The target is a bacterial protein containing a LuxR-type helix-turn-helix domain. Its binding site is a mostly helical, arginine-rich surface with exposed loop backbone and hydrophobic patches.

Target: MAAGAHGAVLLAEGLAEEALPVLRDACRRWHELGAVYDAAGACVRLAAAYRALGDEVSAEAEAARAEAAFERLGAHRPVPELPDGLTRRECEVLALVADGRSNRVIGERLFISDRTVARHLTNIFGKIGVTSRTQAVRYAIDHRLTLTR

Starting minibinder, 76 residues: SEEEFIKEQVREIRENALKLIEKGKDEKLLLMAIVSAESALSEIKDSKSPSIREAYKALRKILRLLERAAIEAANQ

The two are predicted to dock like this:
Amino acid sequence: MAAGAHGAVLLAEGLAEEALPVLRDACRRWHELGAVYDAAGACVRLAAAYRALGDEVSAEAEAARAEAAFERLGAHRPVPELPDGLTRRECEVLALVADGRSNRVIGERLFISDRTVARHLTNIFGKIGVTSRTQAVRYAIDHRLTLTR
Amino acid sequence: SEEEFIKEQVREIRENALKLIEKGKDEKLLLMAIVSAESALSEIKDSKSPSIREAYKALRKILRLLERAAIEAANQ
């Protein structure tokens, strides 16, 4: 179980003081690993913990860090050396396919319709030269387009 | 057309985000929506098409609402 999930459980149970060190540790590790989505979530949870303890100054600082982290999720990604002309969205879709997710689940996660997911997959298959989902999964593994750490 | 596909995806993200914001309380889903919106914005941030620029601006407004909702959800 990730330290972030442990801290979230503690916070939900009203144990904000105990949640702080767990959440800070998770945030540090996720930043070191480049896991920007998880790091943004940790900043949000840290802000909530500080508010529960009445430390509004620290809470506002962490909320500002969360906002900056959200901006980095979309704005500061390096121009990727994406294989075969895949777009960032296409890499996201392919990674979820490699993680075994259905088109419906991918759509739920990306907040788009399964029809839009299917169109992304058609474009992906054409770009990477495959004709099956199994081949696409292998391609994603070979090019490290999976959700691994 | 590719432009119409882009605008349709943006429309879908905006509609789903508004529903999620209205329901409120699921921090994890709000964070996932933020990531999807940021990715879509990054893909179109440099477009010179006026209609894509309008889609960009509309999605940025939704992104700000999602961010605020995520912080509020974490405070509960």

All structures and binding changes here are computed, not measured in the lab. Each mutant is built from and compared with the reference, the best design so far.

## Mutant 1

Binder Asn16 packs against target Phe111 and hydrogen-bonds to its backbone. Is leucine in place of Asn16 worth pursuing?

Result: No, predicted binding is far worse. No reliable pose emerges. Leucine cannot make the hydrogen bond, which probably matters.

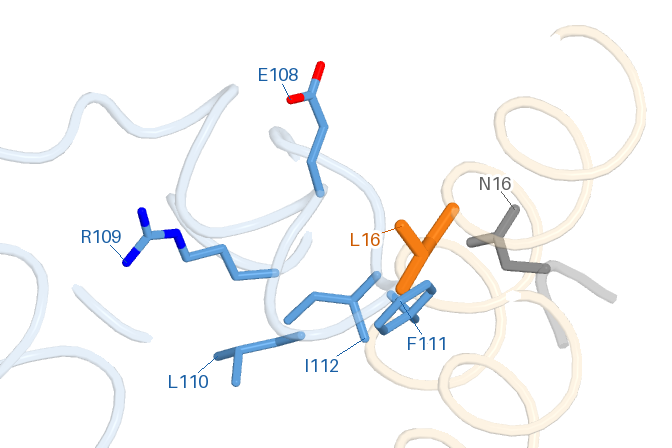
Leucine (orange) in place of Asn16 (gray), overlaid on the reference pose near target Phe111 (blue). These views use one predicted model apiece and draw its polar contacts as dashes; the text goes by what most predictions agree on, which may be fewer bonds.

## Mutant 2

Binder Glu43 hydrogen-bonds to the backbone of target Arg88 and Arg89. Would arginine in place of Glu43 make the complex more or less stable?

Result: Much less stable, by prediction. The pose is uncertain. Arginine likely fails to accept those bonds and brings positive charge to a positive patch.

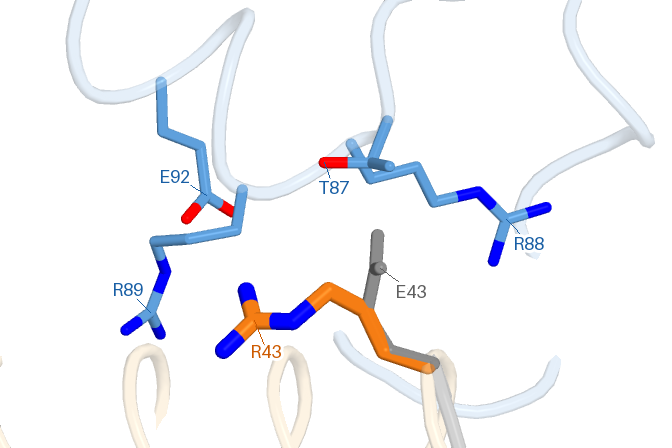
Arginine in place of Glu43, overlaid near target Arg88 and Arg89.

## Mutant 3

Binder Ile13 rests on target Ile112. Is leucine in place of Ile13 enhancing, neutral or detrimental?

Result: Neutral for predicted affinity, so the reference stays. Leucine touches target Phe111 as well as Ile112, and seems an equivalent branched, hydrophobic filler.

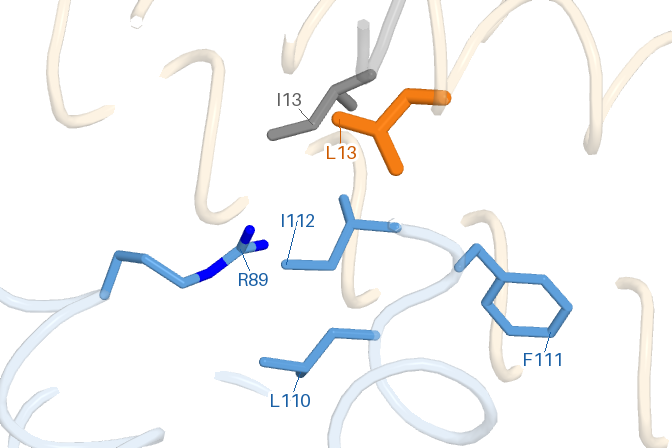
Leucine in place of Ile13, beside target Phe111 and Ile112.

## Mutant 4

Binder Asn16 bonds to target Phe111, and binder Val35 lies against target Tyr37. Are methionine in place of Asn16 and tyrosine in place of Val35 tolerated together?

Result: No, predicted affinity falls sharply. No dependable pose is found. Losing the asparagine's bond could suffice, as with leucine, but neither edit is isolated.

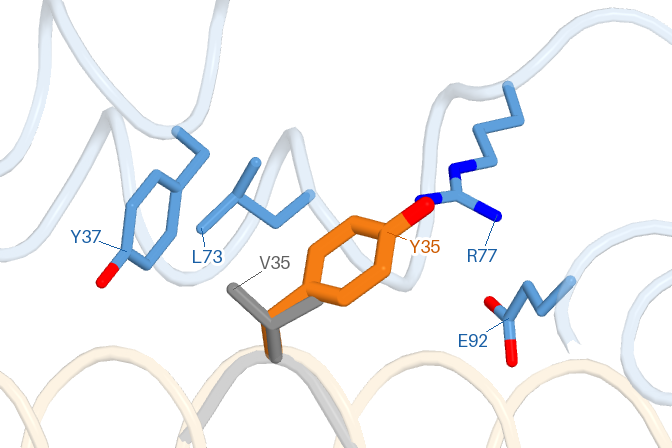
Tyrosine in place of Val35, overlaid near target Tyr37 and Leu73.

## Mutant 5

Binder Ser39 hydrogen-bonds to target Glu92. True or false: with threonine in place of Ser39, binding about equals the reference's?

Result: False; predicted binding is far better, and this becomes the reference. Threonine keeps the bond and packs against target Arg88 and Arg89, although binder Val35 leaves target Tyr37. The added methyl probably fills space beside the arginines.

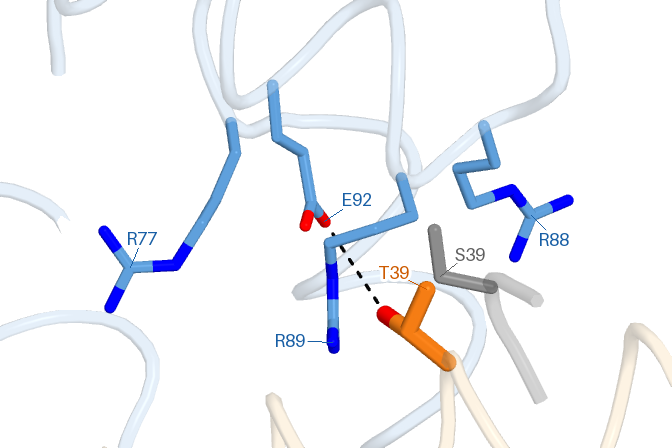
Threonine in place of Ser39, among target Arg88, Arg89 and Glu92.

## Mutant 6

Binder Glu43 bonds to target backbone, while binder Asn75 grazes target Ala8 and Val9. With tyrosine in place of both Glu43 and Asn75, is binding more or less avid?

Result: Far less avid, the prediction suggests. The binder finds no convincing placement. Removing the acid is a plausible cause, though either tyrosine could contribute.

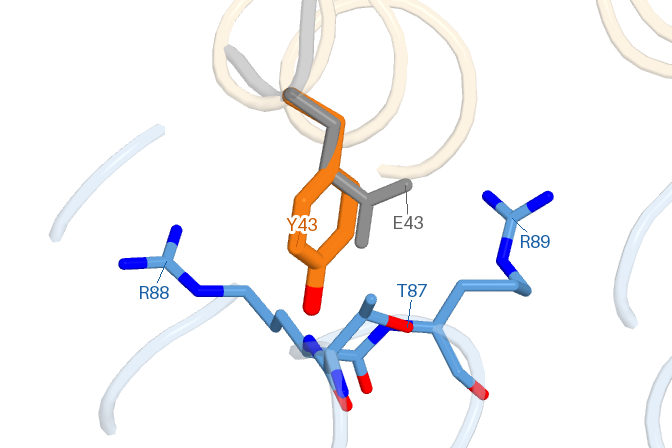
Tyrosine in place of Glu43, overlaid near target Thr87, Arg88 and Arg89.

## Mutant 7

Binder Ile13 still contacts target Ile112. Is methionine in place of Ile13 worth pursuing?

Result: No, it is predicted to bind much worse. Methionine also contacts target Ile112, so the contacts leave the drop unexplained. Perhaps a flexible, unbranched chain fits less well than isoleucine or leucine.

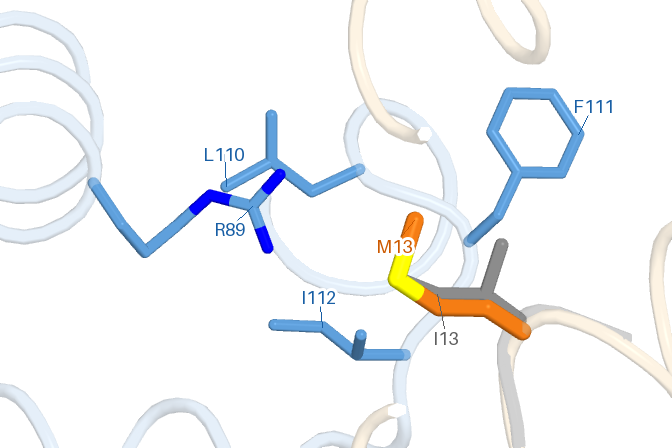
Methionine in place of Ile13, beside target Phe111 and Ile112.

## Mutant 8

Binder Glu43 accepts backbone hydrogen bonds from target Arg88 and Arg89. Would asparagine in place of Glu43 raise or lower the complex's stability?

Result: Predicted stability is far lower. The binder shifts, and asparagine only brushes target Thr87, Arg88 and Arg89. Polarity without negative charge appears insufficient.

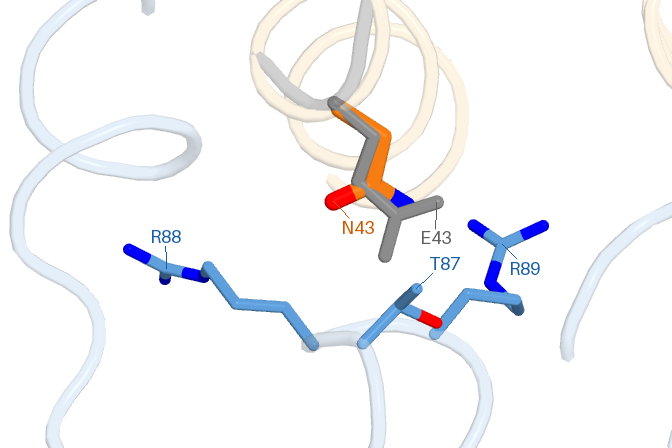
Asparagine in place of Glu43, near target Thr87, Arg88 and Arg89.

## Mutant 9

Binder Glu67, on the third helix, leans on target Val44. Is aspartate in place of Glu67 enhancing, neutral or detrimental?

Result: Detrimental to predicted affinity. The pose moves and aspartate makes no lasting target contact, possibly because it is too short.

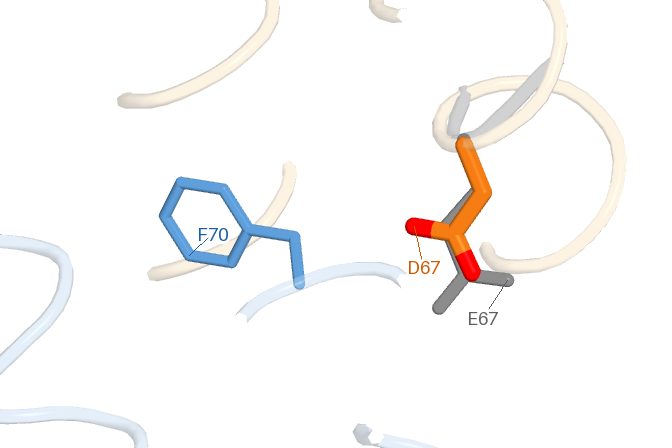
Aspartate in place of Glu67, with target Phe70.

## Mutant 10

Binder Phe5 packs against target Thr116, Arg119 and His120, and binder Ile71 against target Leu11 and Arg45. Are glutamate in place of Phe5 and leucine in place of Ile71 tolerated?

Result: No, much predicted affinity is lost. No trustworthy pose forms. Losing the aromatic ring is the more drastic change, but the effects cannot be separated.

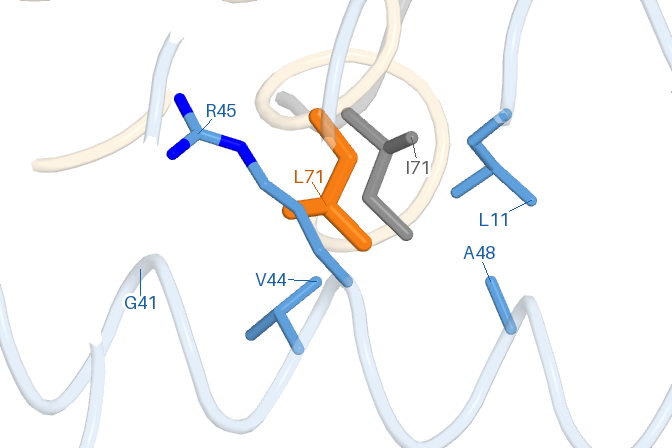
Leucine in place of Ile71, overlaid near target Leu11, Val44 and Arg45.

## Mutant 11

Binder Val35 now touches target Leu73. True or false: arginine in place of Val35 leaves binding about equal?

Result: False; predicted binding is better, making this the reference. Arginine packs on target Tyr37 and forms a salt bridge with target Asp38. The binder also shifts onto target Met1, Ala2 and Ala5, so the gain may reflect either arginine's reach and charge or the new placement.

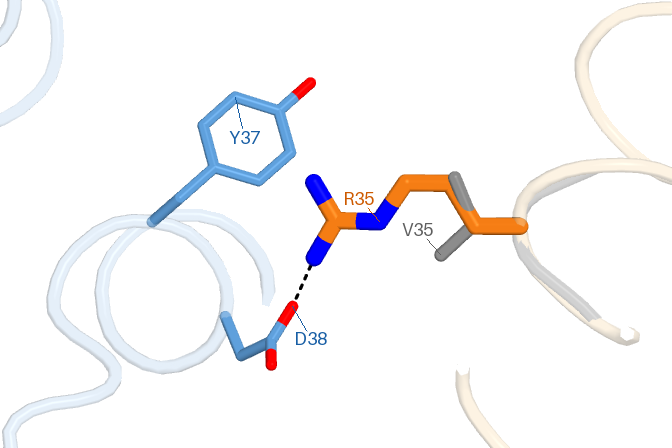
Arginine in place of Val35, beside target Tyr37 and Asp38.

## Mutant 12

Binder Gln9 hydrogen-bonds to target Arg89 and His120; binder Thr39 packs on target Arg88 and Arg89 and bonds to Glu92. With glutamate in place of Gln9 and serine in place of Thr39, is binding more or less avid?

Result: Less avid, as modelled. Glutamate forms a salt bridge with target Arg89 and keeps the His120 bond, while serine loses the arginine packing. The missing methyl is the likelier cause, given mutant 5; glutamate's own effect is unknown.

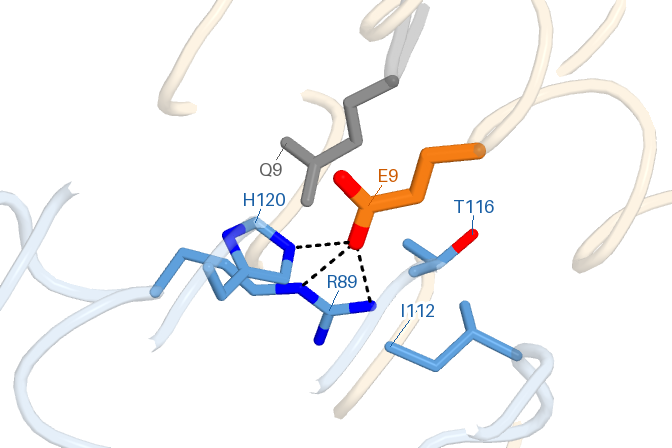
Glutamate in place of Gln9, among target Arg89, Ile112, Thr116 and His120.

## Mutant 13

Binder Phe5 covers target Thr116, Arg119 and His120. Is tyrosine in place of Phe5 worth pursuing?

Result: No, computed binding is far weaker. Tyrosine gains a hydrogen bond to target His120 but leaves Thr116, and the binder shifts. Accommodating the hydroxyl may displace a well-seated ring.

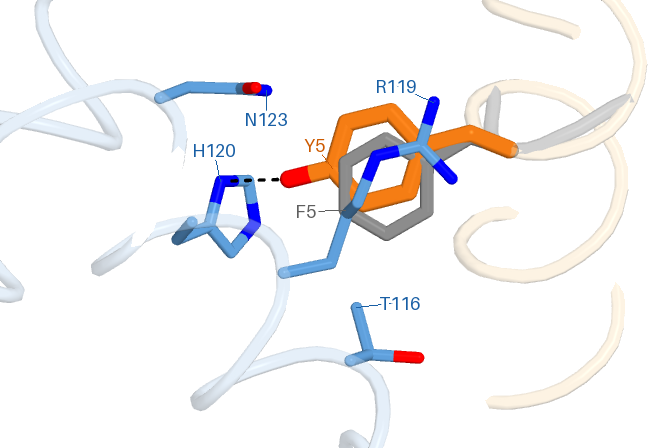
Tyrosine in place of Phe5, near target Thr116, Arg119 and His120.

## Mutant 14

Binder Ala74 scarcely reaches target Ala2. Would leucine in place of Ala74 make the complex more or less stable?

Result: About equally stable in the prediction, so the reference stays. Leucine packs on target Arg45, but the pose shifts and binder Arg35 loses its salt bridge. Gains and losses may cancel.

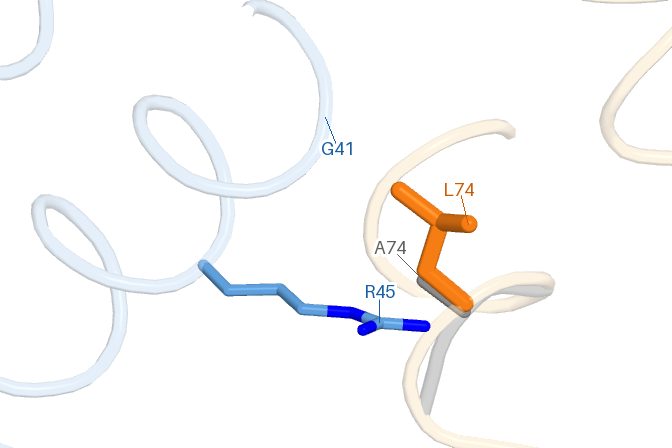
Leucine in place of Ala74, near target Gly41 and Arg45.

## Mutant 15

Binder Glu8 grazes target Thr116; binder Ser36 hydrogen-bonds to target Arg89 and the Leu110 backbone. Are aspartate in place of Glu8 and alanine in place of Ser36 together enhancing, neutral or detrimental?

Result: Strongly detrimental to predicted affinity. Aspartate has no stable contact, and alanine keeps only its backbone bond to target Arg89. The pose shifts, and binder Thr39 loses its bond to target Glu92. The missing serine hydroxyl is the main suspect, though never tested alone.

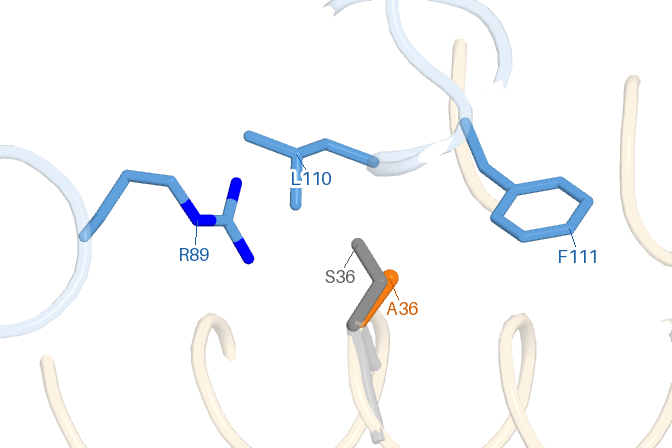
Alanine in place of Ser36, near target Arg89, Leu110 and Phe111.

## Mutant 16

Binder Glu43 bonds to target Thr87 and the Arg88 and Arg89 backbone; binder Glu67 touches target Ala5. Are aspartate in place of Glu43 and lysine in place of Glu67 tolerated?

Result: Yes, predicted affinity even improves, and both edits are kept. Aspartate retains the backbone bonds and packs on target Thr87 and Arg88. In a shifted pose, binder Lys67, Leu31 and Ile34 meet target Phe70, while binder Arg35 loses its salt bridge. Keeping an acid while adding packing may help, but neither edit earns the credit alone.

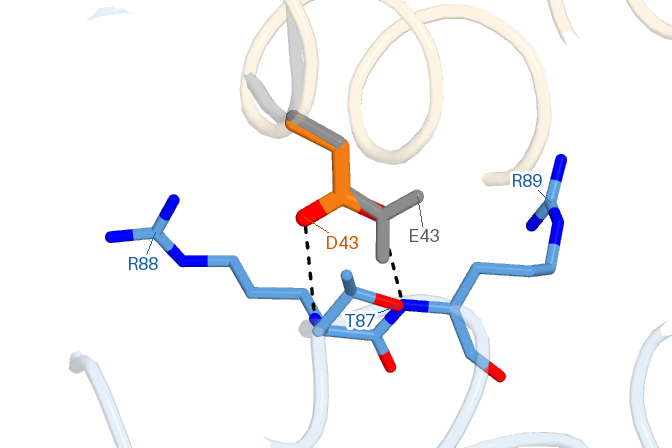
Aspartate in place of Glu43, beside target Thr87, Arg88 and Arg89.

## The best design

Mutant 16 is best overall, carrying Arg35, Thr39, Asp43 and Lys67. Its interface is confidently modelled, and its predicted binding is far better than the start's.

Final sequence: SEEEFIKEQVREIRENALKLIEKGKDEKLLLMAIRSAETALSDIKDSKSPSIREAYKALRKILRLLKRAAIEAANQ

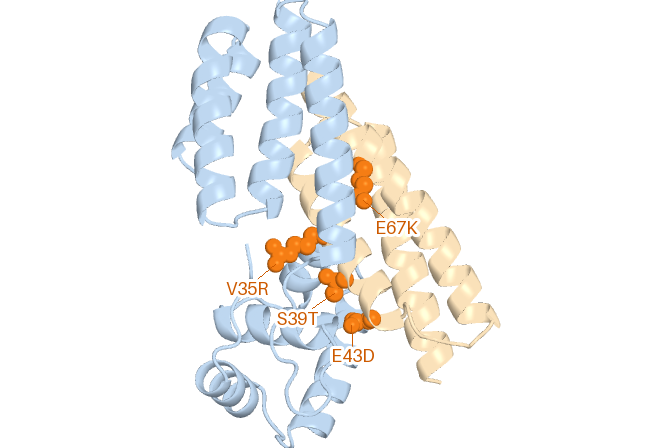
The final complex, with the target pale blue, the binder pale orange and changed side chains as orange spheres.

## What the target wants

On the binder's first helix, the predictions favor phenylalanine at 5 against target Thr116, Arg119 and His120, isoleucine or leucine at 13 against target Ile112, and asparagine at 16 to bond with the target Phe111 backbone.

On the second helix, they favor threonine at 39 beside target Arg88, Arg89 and Glu92, an acid at 43 facing the backbone of those arginines, and probably serine's hydroxyl at 36. Arginine suits 35, against target Tyr37, though its salt bridge seems dispensable. On the third helix, a long side chain appears preferable at 67, while 74 accepts alanine or leucine.

The predictions advise against tyrosine at binder position 5, methionine at 13, hydrophobic replacements at 16, neutral or positive residues at 43, and aspartate at 67.